The target is a DUF2750 domain-containing protein from Alteromonas.

Target sequence: MTERKLIAVLTDVCENVKSNNNGFVWLTHIGHWRAPQVIAVFNNEQEKQRALTNGWDIDFINQVNIALASIKSTPVGIYFDSEEQCNKVSGGNWDKHLSNVKNLH

Starting binder sequence: MKRMDNKDYVLEVEPRKNGRWVIRLYKKSKETGRPLPLAIDTSKDVLEAAKKFLKRFGLSSKGVEEFIN

Modelled complex:
Amino acid sequence: MTERKLIAVLTDVCENVKSNNNGFVWLTHIGHWRAPQVIAVFNNEQEKQRALTNGWDIDFINQVNIALASIKSTPVGIYFDSEEQCNKVSGGNWDKHLSNVKNLH
Amino acid sequence: MKRMDNKDYVLEVEPRKNGRWVIRLYKKSKETGRPLPLAIDTSKDVLEAAKKFLKRFGLSSKGVEEFIN
Repeated sequence: MTERKLIAVLTDVCENVKSNNNGFVWLTHIGHWRAPQVIAVFNNEQEKQRALTNGWDIDFINQVNIALASIKSTPVGIYFDSEEQCNKVSGGNWDKHLSNVKNLH
Repeated sequence: MKRMDNKDYVLEVEPRKNGRWVIRLYKKSKETGRPLPLAIDTSKDVLEAAKKFLKRFGLSSKGVEEFIN
């Protein structure tokens, strides 16, 4: 039941932050629902760096923290990554890439 | 909401306003077979987005066209 709540609140975050102009594509989460790692994925490193410069990352972090608190969860980490980095480092395979997420941050 | 459930994954697609869809992917645990939440996207082209999502995780898109259509 609580894993369903996690998906619901992160779906709301995904919809709230999604825009055609910001380069954010999708999000993923790993670990237990009470203490997930949350990763926002951008198309490329340039758009990722733009978001980190203009405060998009702070807004995303705030929204994730609020969303997880509503289900009595606390993220252990919130990270930013890109399809470009996954292609370079992991051959475009996100299963492989996510197994190494702490090595990228 | 439509839900595709096979031995490897669960794929959920749910319509939203303005022709957009939510796509959620769950990967099944090798130990328990339980679907574990994995990834979330939104898109106006649900078939294209679902295929991309499965490709990102090395999962088969067999049957996805029939599921969505």

All structures and binding effects described here are computed predictions that would take experiments to confirm.

## Variant 1: L36->F

The loop replacement L36->F performed about the same in silico as the starting design. The leucine had only grazed target E3, and the phenylalanine found no lasting partner. The starting design remained the incumbent, the best design so far and the basis for the next variant.

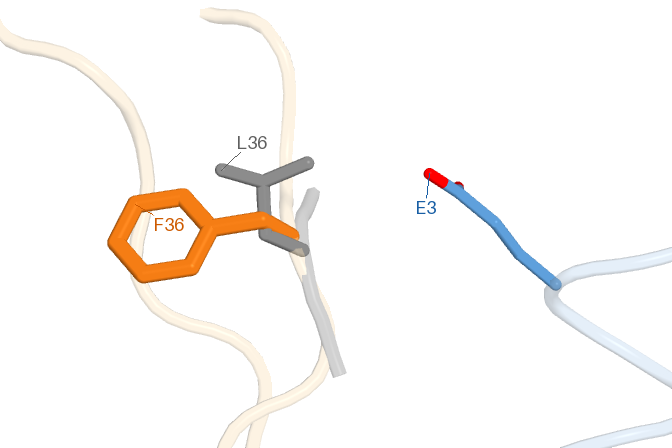
L36->F near target E3, with the old side chain in gray, the new one in orange and target residues in blue. In every panel, a dashed line is a polar contact in that particular model; the text goes by what most predictions agree on, which may be fewer bonds.

## Variant 2: F57->I

With F57->I, in the binder's helix, the design was expected to be a weaker binder. The phenylalanine had packed against target W26, W94, D95 and L98, whereas isoleucine only brushed W94 and D95. A smaller, branched side chain probably could not cover this largely hydrophobic patch as the ring had.

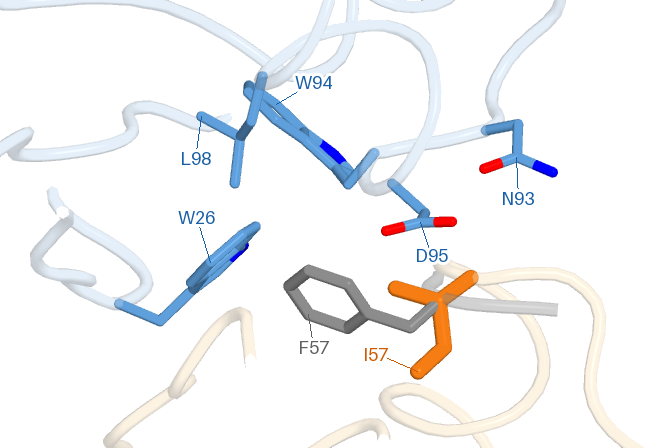
F57->I with target W26, N93, W94, D95 and L98.

## Variant 3: L38->P

L38->P outperformed the incumbent in silico by a wide margin and was carried forward. The leucine in this loop had made backbone hydrogen bonds to target T28 and H29. Proline, which has no amide hydrogen, kept only the T28 bond but added packing against target I7. Its ring may have held the loop in a shape that suited the target.

Elsewhere, binder R16 gained a salt bridge to target D12, while binder R24 lost its packing on target I7 and binder R34 its salt bridge to target E3.

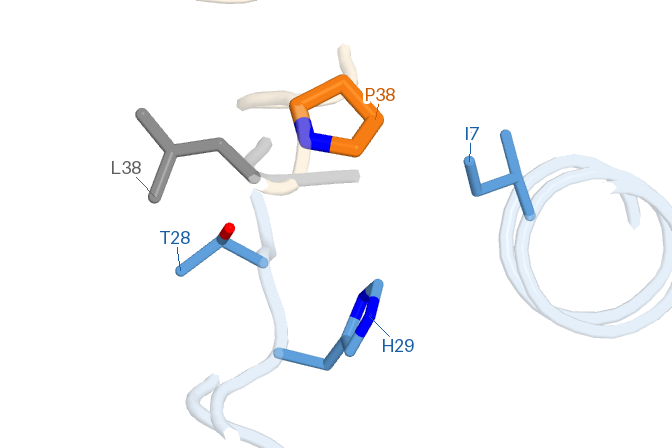
L38->P with target I7, T28 and H29.

## Variant 4: P38->V

At the same position, P38->V underperformed the new incumbent in silico. Valine preserved the backbone hydrogen bond to target T28 but lost the contact with target I7, and the bridge from binder R16 to target D12 disappeared. A small hydrophobic side chain was apparently no substitute for the proline ring.

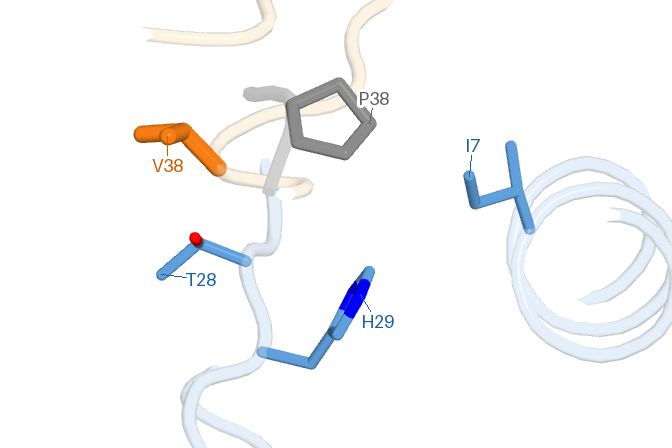
P38->V beside target I7, T28 and H29.

## Variant 5: P37->I

Next door in the loop, P37->I was expected to give a much weaker binder. Proline had rested on target H29, and isoleucine extended that contact to target I30 and G31, although binder R16 lost its bridge to target D12. The wider contact did not explain the result, but the loss of proline's backbone constraint might have.

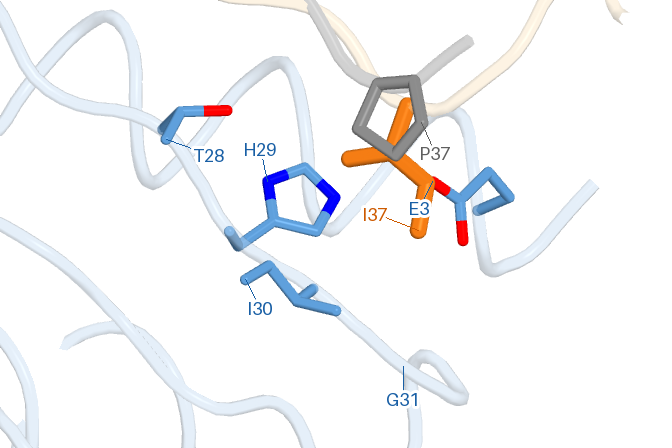
P37->I with target E3, T28, H29, I30 and G31.

## Variant 6: R24->T

R24->T, in the binder's third strand, underperformed heavily in silico. Arginine had hydrogen-bonded to T11 on a target helix, while threonine made no stable contact with the target, probably because it was too short to reach. The salt bridge between binder R16 and target D12 was lost as well.

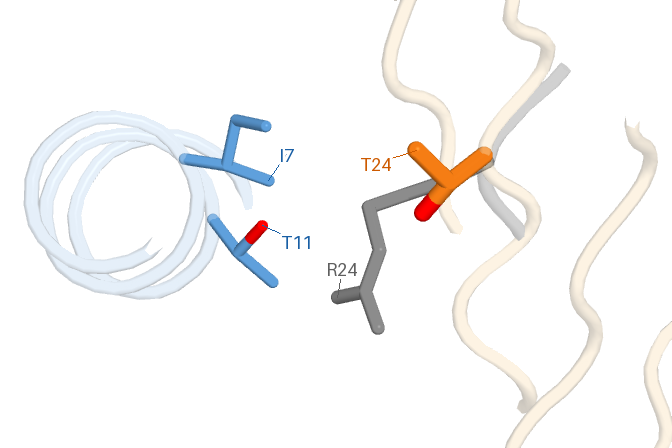
R24->T with target I7 and T11.

## Variant 7: D41->I

Predicted binding was essentially unchanged by D41->I, in the binder's fourth strand. Aspartate had formed a salt bridge with target K18 and packed against target W26. Isoleucine only skimmed target C14, V25 and W26. New contacts from binder K17 to target E15 and from binder T42 to target C14 may have offset the loss. The incumbent kept its aspartate.

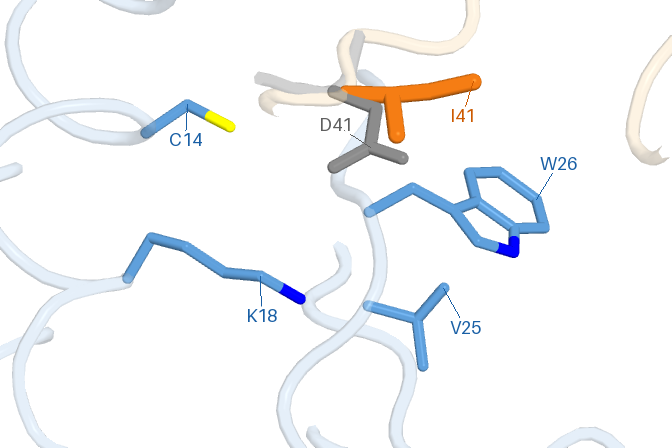
D41->I with target C14, K18, V25 and W26.

## Variant 8: P38->K

The variant carrying P38->K was expected to be a far weaker binder. Lysine kept the backbone hydrogen bond to target T28 but did not pack on target I7, a contact that binder P37 picked up. Binder R16 lost its bridge to target D12, and binder R56 its packing on target E83. A flexible residue probably left the loop less well positioned.

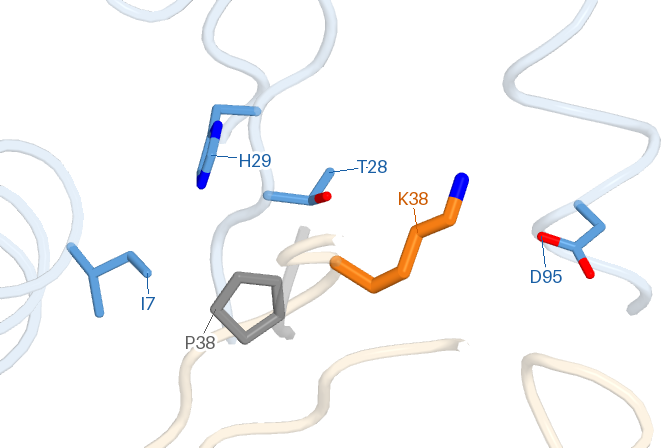
P38->K with target I7, T28, H29 and D95.

## Variant 9: R24->M

Back on the third strand, R24->M underperformed in silico. Methionine made only glancing contact with target I7 and T11, and arginine's hydrogen bond to T11 was gone. Together with the threonine result, this suggested that the position needed both reach and a hydrogen-bonding tip.

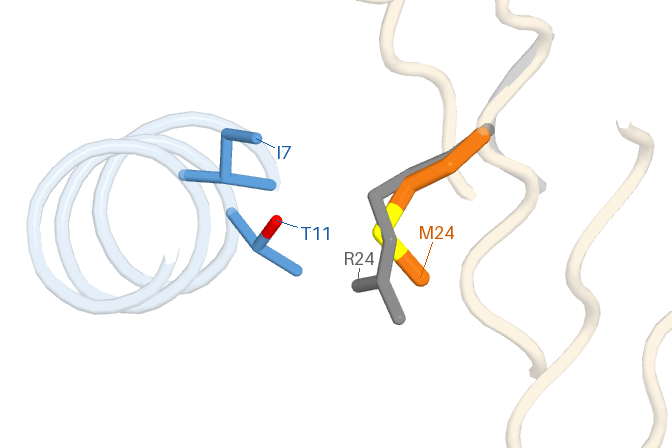
R24->M beside target I7 and T11.

## Variant 10: P38->H

P38->H greatly underperformed the incumbent in silico. Yet histidine retained proline's contacts with target I7 and T28, and added packing and hydrogen bonds with target E3 and H29. Binder R16 again lost its bridge to target D12. Since touching I7 was not sufficient, proline's advantage over leucine, valine, lysine and histidine more likely came from its backbone geometry.

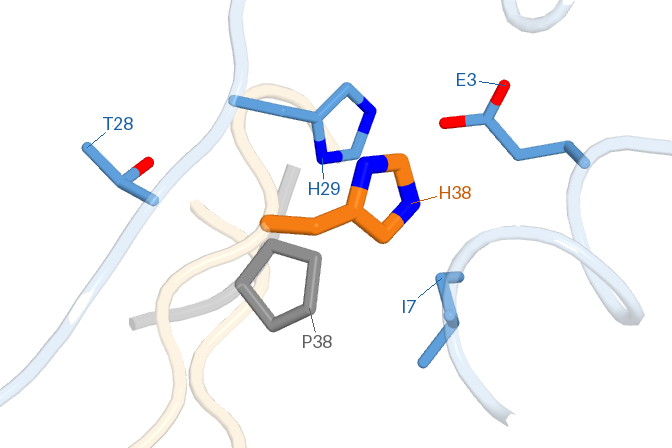
P38->H with target E3, I7, T28 and H29.

## Variant 11: R16->Y

A weaker binder was expected from R16->Y, in the second strand. Arginine had formed salt bridges with target D12 and E15. Tyrosine still packed against E15 and hydrogen-bonded to D12, but carried no charge. This acidic stretch of helix seemed to prefer a positive partner here, even though binder R20 stepped in with its own bridge to target E15.

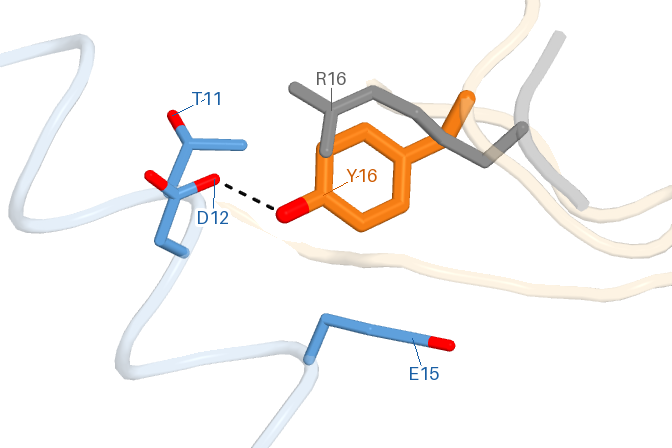
R16->Y with target T11, D12 and E15.

## Variant 12: V22->S

V22->S came out roughly level with the incumbent in silico and was not kept. The valine, on the third strand, had packed against target T11, which serine touched only lightly. That small contact apparently contributed little.

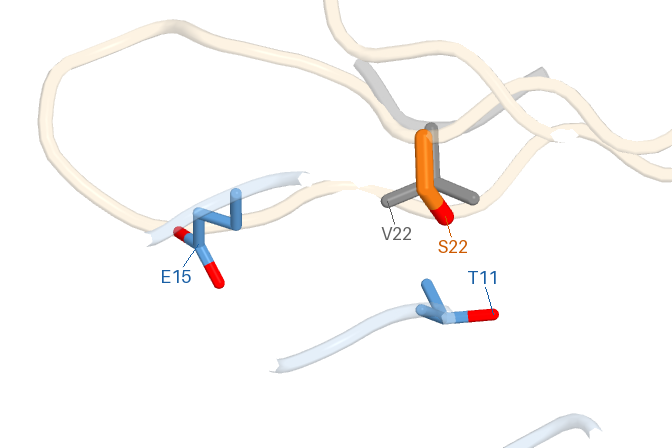
V22->S with target T11 and E15.

## Variant 13: A39->I

With A39->I, in the fourth strand, the design was expected to bind about as well as the incumbent. Both side chains lay against target W26. With isoleucine present, binder R56 stopped packing on target W26 and W94, and binder K27 on target D95, so any benefit of the extra bulk may have been cancelled nearby. Alanine stayed.

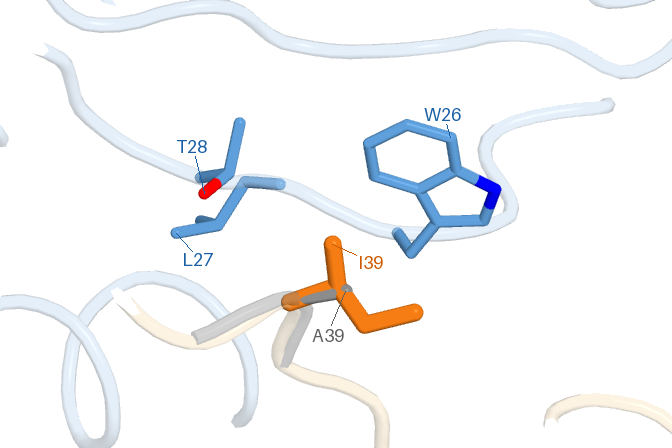
A39->I with target W26, L27 and T28.

## Variant 14: Y26->F

Y26->F, in the binder's third strand, was expected to make a stronger binder, and it joined L38->P in the incumbent. Both rings packed against target I7, so the contacts alone did not account for the gain. One possibility was that removing the hydroxyl avoided the cost of partly burying a polar group beside a hydrophobic side chain.

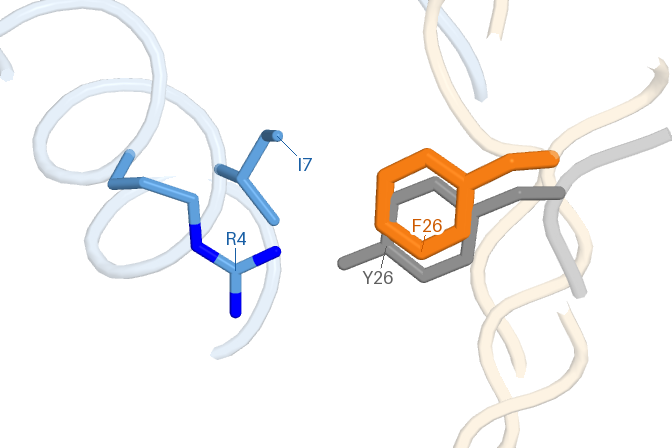
Y26->F with target R4 and I7.

## Variant 15: R3->M

R3->M, in the first strand, made no appreciable difference in silico and was not adopted. The arginine had been near the similarly charged target R4 in the starting design, but in the incumbent it had no persistent contact with the target. Methionine had none either.

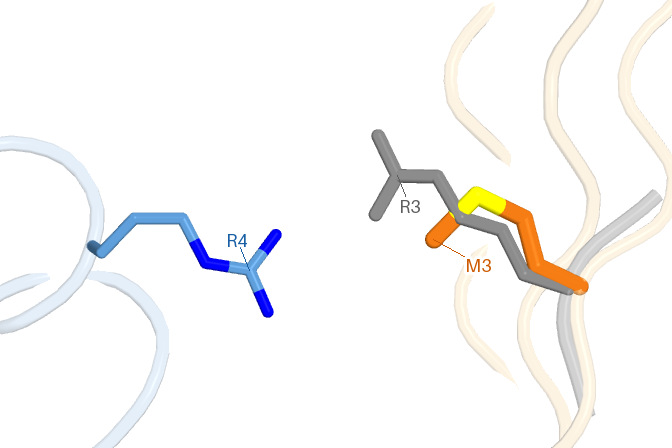
R3->M with target R4.

## Variant 16: R20->Q

The third-strand replacement R20->Q roughly matched the incumbent in silico, so arginine was retained. It had sat close to another positive charge, target K18, while glutamine made no regular contact. Any repulsion relieved was probably mild, as is common between flexible, solvated side chains.

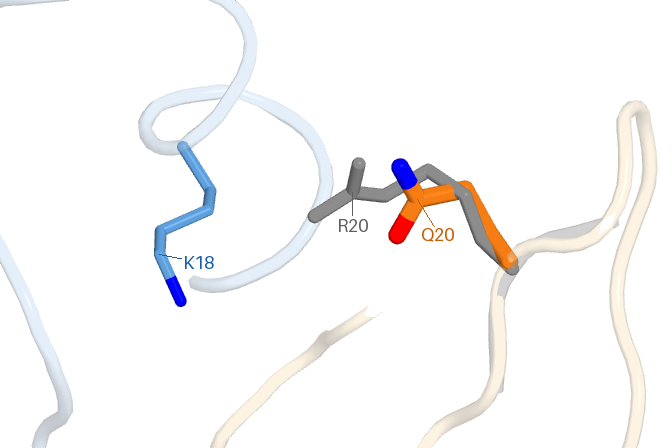
R20->Q with target K18.

## Variant 17: D41->E

D41->E underperformed the incumbent in silico. Glutamate kept the salt bridge to target K18 and the packing on target W26, and also reached target V25, so the contacts offered no clear cause. Given that isoleucine had been tolerated here, the cost may have come from having to order a longer, more flexible charged side chain.

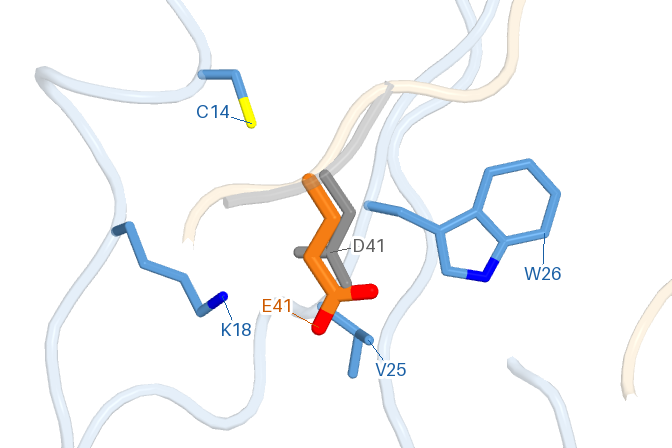
D41->E beside target C14, K18, V25 and W26.

## What this target wants from a binder

The best design overall carried Y26->F/L38->P and was expected to be a far stronger binder than the starting design.

Final binder sequence: MKRMDNKDYVLEVEPRKNGRWVIRLFKKSKETGRPLPPAIDTSKDVLEAAKKFLKRFGLSSKGVEEFIN

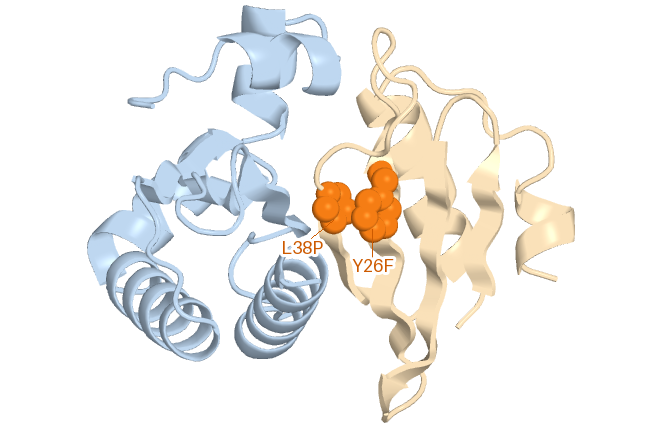
The final complex, with the target in pale blue, the binder in pale orange and the Y26->F/L38->P side chains as orange spheres.

The predictions favored prolines at binder positions 37 and 38, against target H29, T28 and I7, probably for the shape they gave the loop. They also favored phenylalanine at binder position 26, beside target I7, and at 57, on the patch formed by target W26, W94 and L98. Along the target helix, arginine was preferred at binder position 24, to hydrogen-bond with target T11, and at 16, to meet the acidic surface around target E15.

Binder I40 packed on target L10, T11 and C14 and paired its backbone with target L27, while binder F53 and R56 helped cover target W26. These residues were never varied, so their importance rested on the modelled structure alone.

The predictions argued against replacing either loop proline, trading the ring at binder position 57 for a smaller branched side chain, putting the tested neutral residues at 16 or 24, or lengthening D41 to glutamate. Binder positions 3, 20, 22, 36 and 39 each tolerated the one replacement tried, without gain. Added contacts were a poor guide on their own, since several variants touched more of the target and were still expected to be weaker binders.